# Antibody substitutions at an acidic site on glycine cleavage system H protein

This site on bacterial glycine cleavage system H protein mixes acidic side chains with small hydrophobic patches, largely along strands and loops. An antibody that covers it must displace water from charged groups and make up that cost while fitting the nonpolar surface between them. All structures and outcomes here are computed predictions, not measurements.

Target sequence: MDPAQLKYSASHEWVAVEGETATLGISAFAVKQLTDLVYIELPAVGTQIKTGEPFGEVESVKAVSDLYAPVDGEVLEVNESLQDNLGVLSDDSFGEGWMLKIKLQDPSQVDSLMGQEAYKQHCATG

Starting antibody Fv: VH: QVQLVQSGAEVKKPGASVKVSCKASGYSITGVSMNWMRQAPGQGLEWMGWIKALYGPQTYADKFQGRVTFTLDTSISTAYMELSRLRSDDTAVYYCARGEEESLDRALVYWGQGTLVTVSS VL: DVVMTQSPLSLPVTLGQPASISCRSSQSLLRRGLPSLLHWYLQKPGQSPQLLIYLVSNRFSGVPDRFSGSGSGTDFTLKISRVEAEDVGVYYCMQVHIGRYTFGQGTKLEIK

Folding the sequences together gives this model.
């Protein structure tokens, strides 16, 4: 995925839109802040996710962190390999580090997310 | 240490709303979820949901979706729970609770003293 | 959502005798390589709940060693090796799964 073409939430989830579907993950910035990741839990296929609510969790040696849904949708695919290779979250955050593919309930929700420049500003202040 | 101090008891009529406050002292409420529970007389604890200032996420238990709203005022370290369209079976003690900052366990370590809300005609 | 079921709901115990409380989840709480997010609380008469055991088996600070927790998957147990008068109250298990919290119904422990 090209980071310049993605949309971002304040909680560091990214969204890549492809028609009526989207791919979700977390940014390289988020992975760096979490440090040594040891666990991930993602929802089952068919789960409904809702903007601002947890859809999964990641754990580092320091803390348990929620993954928050940036948009509403239905889970179509889950990256099942992540638990066996959490390193891709840092090595290829916007590619092989993808977490979910969803069917968008309302594609216009993506318009309220940050573009790359706004997201870089968000990270610089916090 | 962290203390959570809740607003006082309230008596309401059916159909009204109530807003319970929970003030945190000793630490910021920014990075840790503030959870809300209730306990009807003689009944068990029931989780209502939580809110977190960092990034603004919140979750409500399905039973309360559409009737409860959580808010935060981080400038005074205070969380609020507002429950609307009250019914007599909303009579309960309402608790706020949270975990430690930077915890691995999501355990609820700090609890408010509880706020009795009585709904009667 | 995950349902937590406690038994017994009422537990009369003679002072000095052991007590055991069961908590069962509607789905597995296993986390690969990590303890379950399963905690126990005690609510003494007239008080707010207090954390007793976290992550299945860890005693919270100040909790006497007569309390122990165990279990895995769907079945969890809180044990008190010798019940004392100060142990009277209602015990709750609680789980956390993807940001959602569920309490068991509570077990009221009383001295016979």
């Amino acid at each position: 995925m090209d980071p310049a073409q993605l949309k971002y939430s304040a909680s560091h989830e990214w969204v890549a839109v492809e028609g009526e579907t989207a791919t979700l993950g977390i940014s390289a910035f988020a992975v760096k802040q979490l440090t040594d990741l040891v666990y991930i839990e993602l929802p089952a296929v068919g789960t409904q996710i809702k903007t601002g609510e947890p859809f999964g969790e990641v754990e580092s040696v320091k803390a348990v962190s929620d993954l928050y849904a940036p948009v509403d949708g239905e889970v179509l695919e889950v990256n099942e390999s992540l638990q066996d290779n959490l390193g891709v979250l840092s090595d290829d955050s916007f590619g092989e580090g993808w977490m979910l593919k969803i069917k968008l309930q309302d594609p216009s929700q993506v318009d309220s997310l940050m573009g790359q420049e706004a997201y870089k500003q968000h990270c610089a202040t916090g | 240490q962290v203390q959570l101090v809740q607003s006082g008891a309230e008596v309401k009529k059916p159909g009204a709303s109530v807003k319970v406050s929970c003030k945190a002292s000793g630490y910021s409420i920014t990075g840790v979820s503030m959870n809300w529970m209730r306990q009807a007389p003689g009944q068990g604890l029931e989780w209502m949901g939580w809110i977190k200032a960092l990034y603004g996420p919140q979750t409500y238990a399905d039973k309360f979706q559409g009737r409860v709203t959580f808010t935060l005022d981080t400038s005074i370290s205070t969380a609020y729970m507002e429950l609307s369209r009250l019914r007599s079976d909303d009579t309960a003690v309402y608790y706020c609770a949270r975990g430690e900052e930077e915890s691995l366990d999501r355990a609820l370590v700090y609890w408010g003293q509880g706020t009795l809300v009585t709904v009667s005609s | 959502d995950v349902v937590m079921t406690q038994s017994p709901l009422s537990l009369p115990v003679t002072l000095g005798q052991p007590a055991s409380i069961s908590c069962r989840s509607s789905q597995s709480l296993l986390r690969r390589g990590l303890p379950s997010l399963l905690h126990w609380y005690l609510q003494k008469p007239g008080q707010s709940p207090q954390l007793l055991i976290y992550l299945v088996s860890n005693r919270f600070s100040g909790v006497p060693d007569r309390f122990s927790g165990s279990g895995s998957g769907t079945d969890f147990t809180l044990k008190i090796s010798r019940v004392e008068a100060e142990d009277v109250g209602v015990y709750y298990c609680m789980q956390v799964h993807i940001g959602r919290y569920t309490f068991g119904q509570g077990t009221k422990l009383e001295i016979k």

Residues are numbered sequentially along each chain, not by an antibody scheme. Each step is made on, and compared with, the working design, meaning the best so far.

## Step 1: light I98T

Light Ile98, in CDR-L3, rests against target Glu41, Pro54, Phe55 and Gly56. With threonine there, the variant ranks far worse. No reliable bound structure emerges, and a smaller, more polar side chain probably fills this patch poorly.

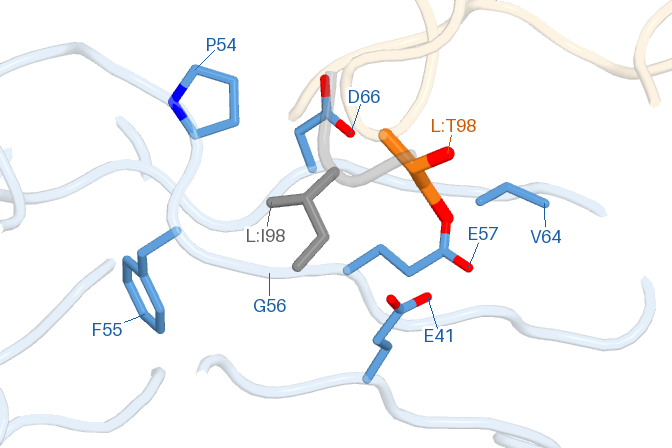
Light I98T is shown with the old side chain in gray, the new one in orange and target residues, including Glu41, Pro54 and Phe55, in blue. Only one of the repeated predictions is pictured each time, with dashes for its possible hydrogen bonds; the text follows the consensus of the predictions, so the two can differ.

## Step 2: heavy P57G

Heavy Pro57, in CDR-H2, lies against target Tyr68. Predicted affinity is far lower with glycine, and the antibody's placement becomes uncertain. Glycine offers the ring no side chain and may also loosen the loop.

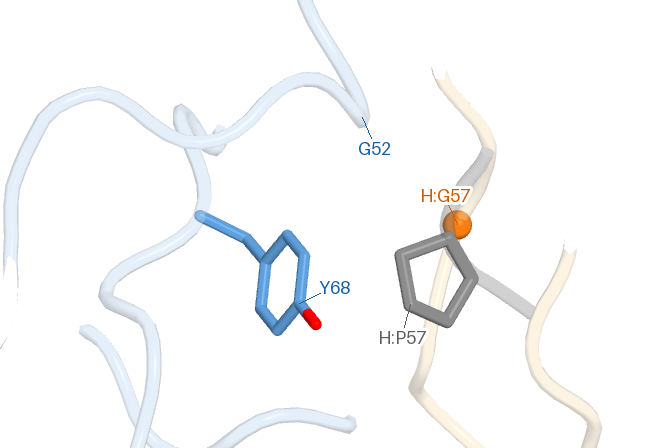
Heavy P57G appears beside target Gly52 and Tyr68.

## Step 3: light R31Y

In CDR-L1, light Arg31 touches target Tyr39 and forms salt bridges with target Glu57 and Glu59. The tyrosine variant ranks far worse and cannot be placed with confidence. Losing a positive charge beside these carboxylates is the likely cause.

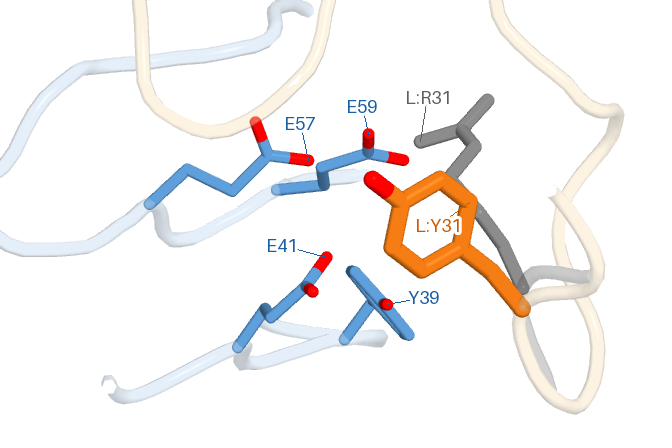
Light R31Y is overlaid on the earlier design's pose, near target Tyr39, Glu57 and Glu59.

## Step 4: heavy R106F and light R32T

Heavy Arg106, in CDR-H3, contacts target Val64 and pairs with target Asp66. Light Arg32, in CDR-L1, contacts target Gln83 and pairs with target Asp84. Replacing both gives far lower predicted affinity, so the start remains the working design. No dependable complex is modelled. Removing positive charge plausibly hurts, but the substitutions cannot be judged separately.

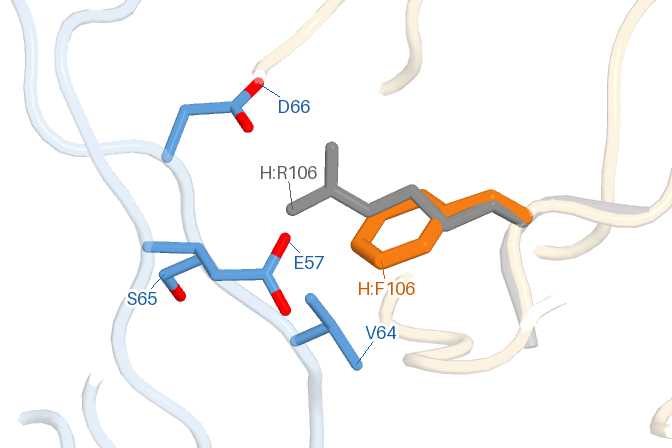
Heavy R106F is overlaid on the earlier design's pose, near target Glu57, Val64 and Asp66.

## Step 5: heavy S33R

Heavy Ser33, in CDR-H1, makes no consistent contact with the target. With arginine, the variant ranks far better and becomes the working design.

Heavy Arg33 forms a salt bridge with target Asp66, while heavy Arg106 gains bridges to target Glu57 and Glu59. Light Ile98 reaches target Leu42, and heavy Tyr55 leaves target Ala10, Ser11 and His12. Fuller pairing of the acidic cluster appears to outweigh that loss.

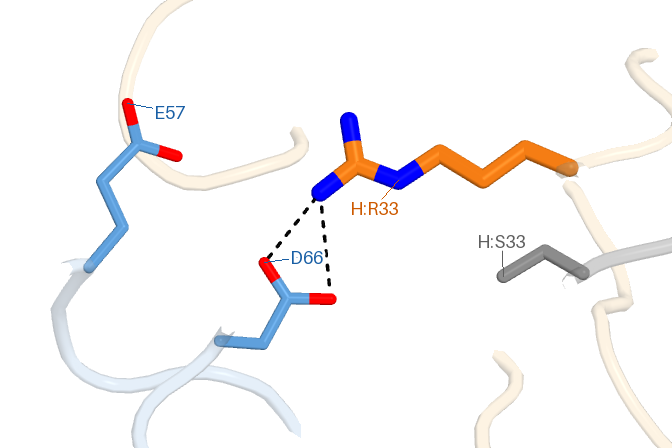
Heavy S33R is shown with target Glu57 and Asp66.

## Step 6: heavy D105A

Heavy Asp105 sits in CDR-H3 without a regular partner on the target. Predicted affinity is far lower with alanine, which also has none. Heavy Arg33 gains a bridge to target Glu57 and heavy Leu104 meets target Glu59, so the contacts do not explain the drop. The aspartate may help shape its own loop.

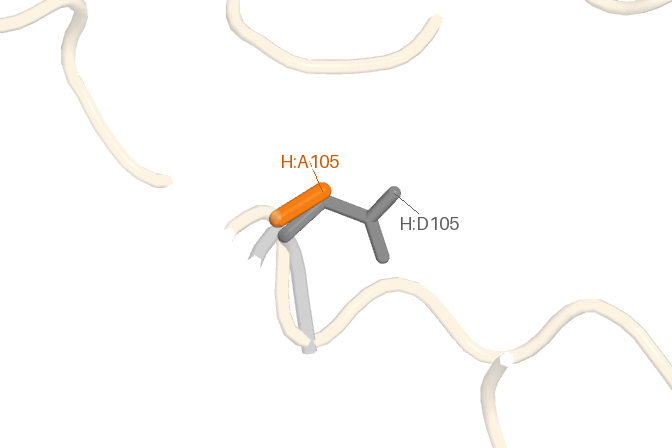
Heavy D105A has no target residue near enough to draw.

## Step 7: heavy G31N

Heavy Gly31, in CDR-H1, has no lasting target contact. The asparagine variant ranks better and is carried forward. The new residue also lacks a partner, but heavy Tyr55 returns to target Ala10 and Ser11, heavy Leu104 meets target Glu59, and light Ile98 loses target Leu42 and Pro43. The benefit may be indirect, through a less flexible loop.

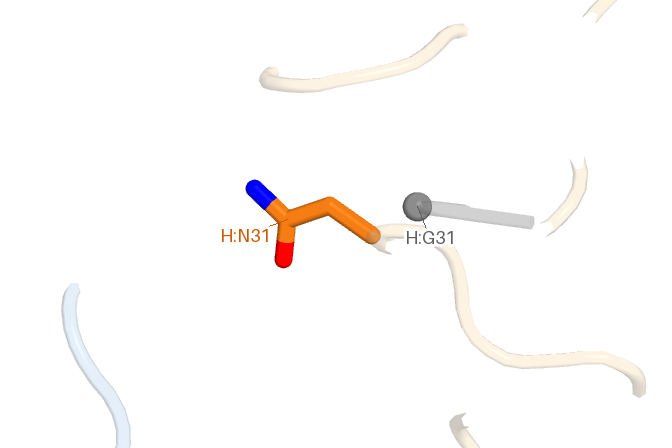
Heavy G31N is shown with no target residue in drawing range.

## Step 8: heavy R33A and light H97R

Heavy Arg33 pairs with target Asp66, while light His97, in CDR-L3, touches and hydrogen-bonds to target Glu41. Together the substitutions rank far worse. Heavy Ala33 has no stable contact, light Arg97 bridges to target Glu41, and heavy Arg106 trades target Glu59 for Asp66. The new ion pairs may not repay those lost, though neither substitution is tested alone.

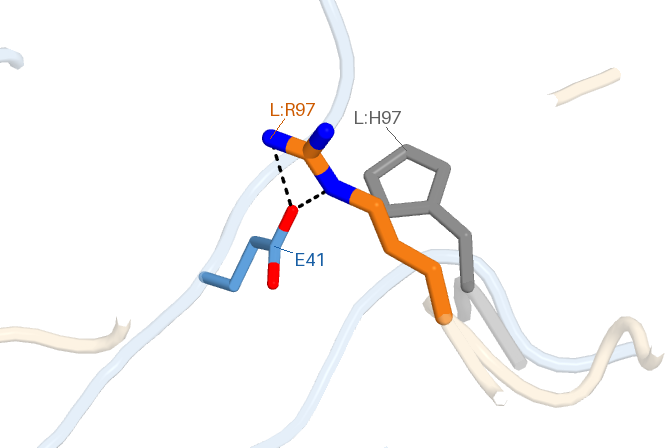
Light H97R appears next to target Glu41.

## Step 9: heavy R106M and light H97D

Heavy Arg106 bridges to target Glu57 and Glu59 and touches target Val64. Light His97 hydrogen-bonds to target Glu41. Predicted affinity is far lower after both are replaced, and the binding geometry is unresolved. Methionine cannot form salt bridges and aspartate could repel target Glu41, so either or both may be responsible.

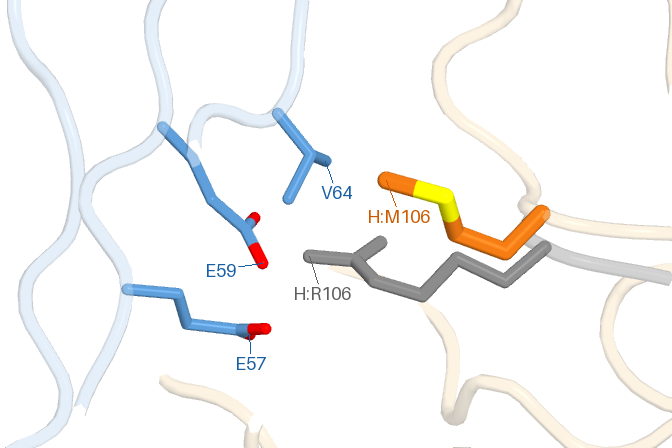
Heavy R106M is shown with target Glu57, Glu59 and Val64.

## Step 10: heavy P57K and light L34R

Heavy Pro57 contacts target Tyr68, and light Leu34, in CDR-L1, lies against target Tyr39 and Glu59. This variant ranks better, and both substitutions join the working design.

Heavy Lys57 keeps target Tyr68 and adds target Gly52. Light Arg34 keeps target Tyr39 and forms a salt bridge with target Glu59. Heavy Lys52 now pairs with target Asp66 and hydrogen-bonds to target Tyr68, while heavy Glu102 makes a backbone-to-backbone hydrogen bond with target Val64. Long basic side chains probably suit the site by adding charge while preserving packing, but their separate contributions are unknown.

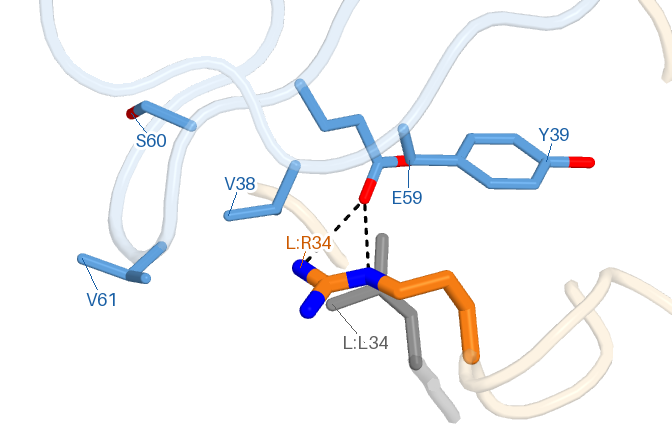
Light L34R appears among target Val38, Tyr39, Glu59, Ser60 and Val61.

## Step 11: heavy R33E

In the working design, heavy Arg33 pairs with target Glu57 and Asp66. Reversing its charge lowers predicted affinity. Heavy Glu33 sits close to target Asp66, and heavy Lys52 loses its links to target Asp66 and Tyr68. Repulsion is the likely cause, perhaps softened as heavy Arg106 takes up target Asp66.

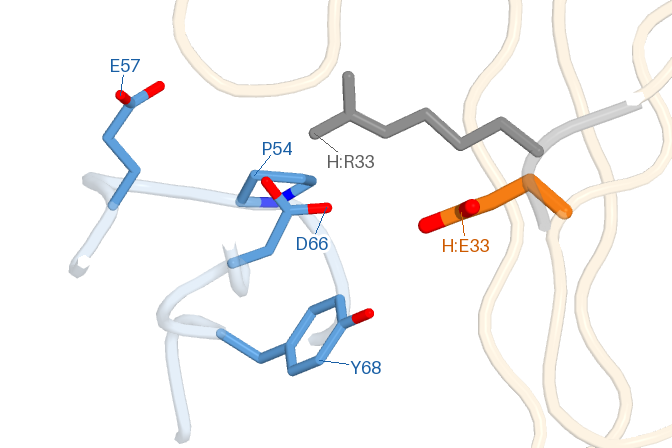
Heavy R33E is shown with target Pro54, Glu57, Asp66 and Tyr68.

## Step 12: light G99Y

Light Gly99, in CDR-L3, only grazes target Pro54 and Glu57. Tyrosine here ranks far worse. It lies against target Pro54 and hydrogen-bonds to target Glu53, which also gains a hydrogen bond from heavy Thr59. These additions leave the result unexplained, although the loop may need glycine's small size or backbone freedom.

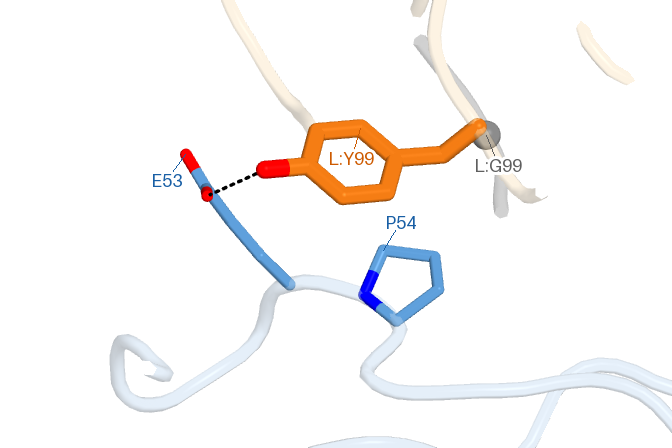
Light G99Y appears beside target Glu53 and Pro54.

## Step 13: heavy L104D and light R31P

Heavy Leu104, in CDR-H3, covers target Glu59, Lys62, Ala63 and Val64. Light Arg31 touches target Tyr39 and pairs with target Glu59. The combined change gives far lower predicted affinity.

Heavy Asp104 retains only target Ala63 and Val64, and light Pro31 keeps target Tyr39 without the salt bridge. Reduced packing and a more negative antibody surface may both contribute.

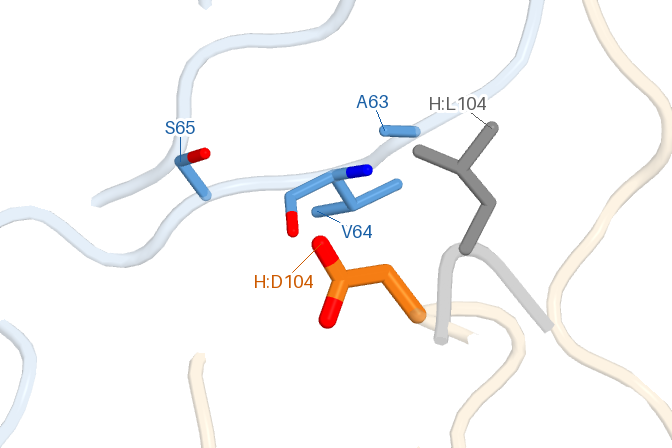
Heavy L104D is shown near target Ala63, Val64 and Ser65, with the earlier antibody overlaid on the new pose.

## Step 14: light I98Y

Light Ile98 now nestles against target Glu41, Pro43, Pro54, Phe55 and Gly56. The tyrosine variant ranks far worse. It touches target Leu42 and hydrogen-bonds to its backbone, but loses target Pro54. The bridges from heavy Arg33 to target Glu57 and from heavy Arg106 to target Glu59 also disappear, suggesting that the larger ring shifts the interface.

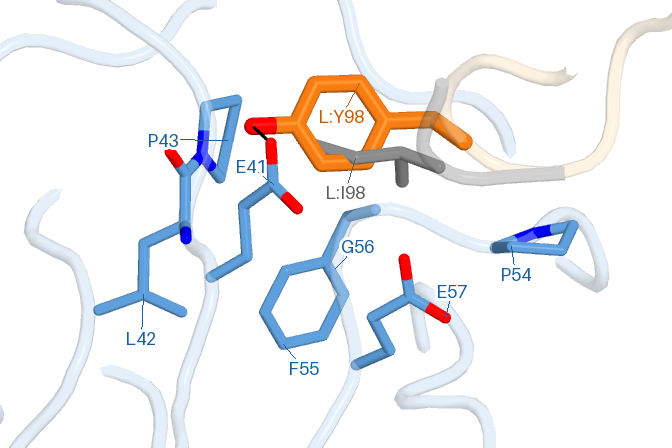
Light I98Y is shown with target residues including Glu41, Leu42, Pro43 and Pro54.

## Step 15: light I98W

Tryptophan replaces light Ile98 on the same target patch. Predicted affinity is again far lower. This ring also exchanges target Pro54 for Leu42, while heavy Arg33 loses target Glu57 and heavy Glu102 loses its backbone bond to target Val64. Taken with threonine and tyrosine, this suggests that the patch suits a medium-sized aliphatic side chain.

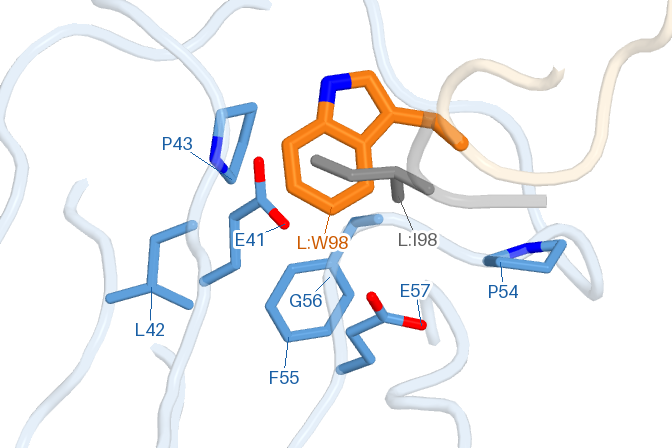
Light I98W appears with target residues including Leu42, Pro54, Phe55 and Gly56.

## Step 16: heavy R33K and heavy T59A

Heavy Arg33 bridges to target Glu57 and Asp66, and heavy Thr59, in CDR-H2, touches target Glu53. The variant ranks about the same, so the working design stays. Heavy Lys33 pairs only with target Asp66, and heavy Ala59 still touches target Glu53. Heavy Lys52 loses its salt bridge, while heavy Tyr55 hydrogen-bonds to target His12. Lysine probably preserves the useful charge, although the substitutions could offset each other.

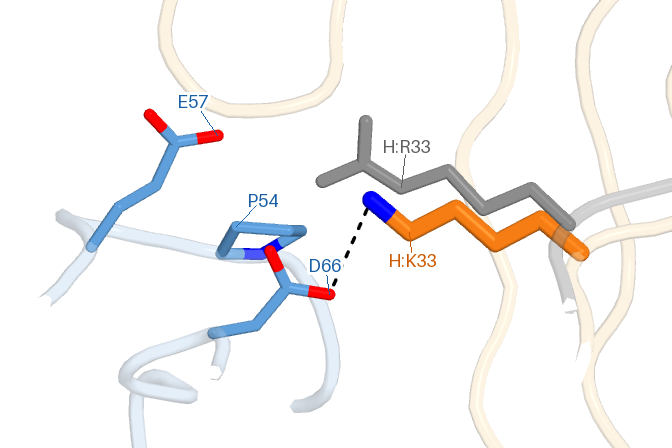
Heavy R33K is shown with target Pro54, Glu57, Asp66 and Tyr68.

## The final design and what the predictions favor

The best design is the one from step 10. It carries heavy G31N, S33R and P57K with light L34R, and it ranks far better than the start.

Final sequence: VH: QVQLVQSGAEVKKPGASVKVSCKASGYSITNVRMNWMRQAPGQGLEWMGWIKALYGKQTYADKFQGRVTFTLDTSISTAYMELSRLRSDDTAVYYCARGEEESLDRALVYWGQGTLVTVSS VL: DVVMTQSPLSLPVTLGQPASISCRSSQSLLRRGRPSLLHWYLQKPGQSPQLLIYLVSNRFSGVPDRFSGSGSGTDFTLKISRVEAEDVGVYYCMQVHIGRYTFGQGTKLEIK

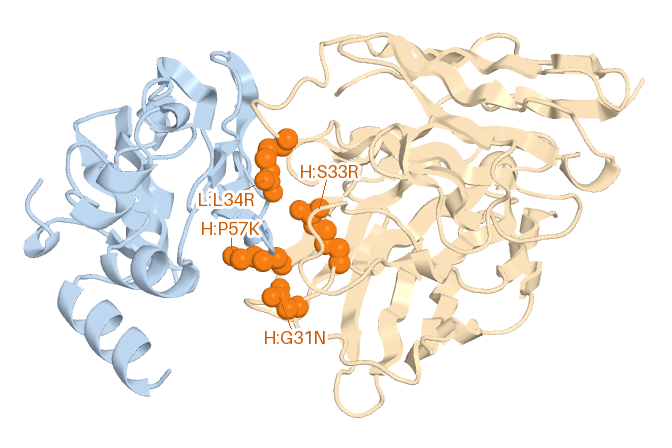
The whole final complex shows the target in pale blue and the antibody in pale orange, with side chains that differ from the start as orange spheres.

The predictions favor long, positive side chains around target Glu57, Glu59 and Asp66. In the confidently modelled final interface, these are heavy Arg33, Lys52 and Arg106 and light Arg31 and Arg34. The evidence is clearest at heavy position 33, where lysine may also serve, and at light position 31. Elsewhere, light Arg32 pairs with target Asp84, and light Arg100 with target Glu53.

For packing, the favored design places light Ile98 on the patch around target Pro54 and Phe55, with heavy Trp50 also against target Pro54. Heavy Leu104 covers target Ala63 and Val64, and heavy position 57 supplies a side chain for target Tyr68.

The predictions argue against removing basic residues or adding acids near the acidic cluster, against threonine or large aromatics at light position 98, and against glycine at heavy position 57. They also favor keeping heavy Asp105 and light Gly99, whose replacements rank far worse even though the interface gains contacts.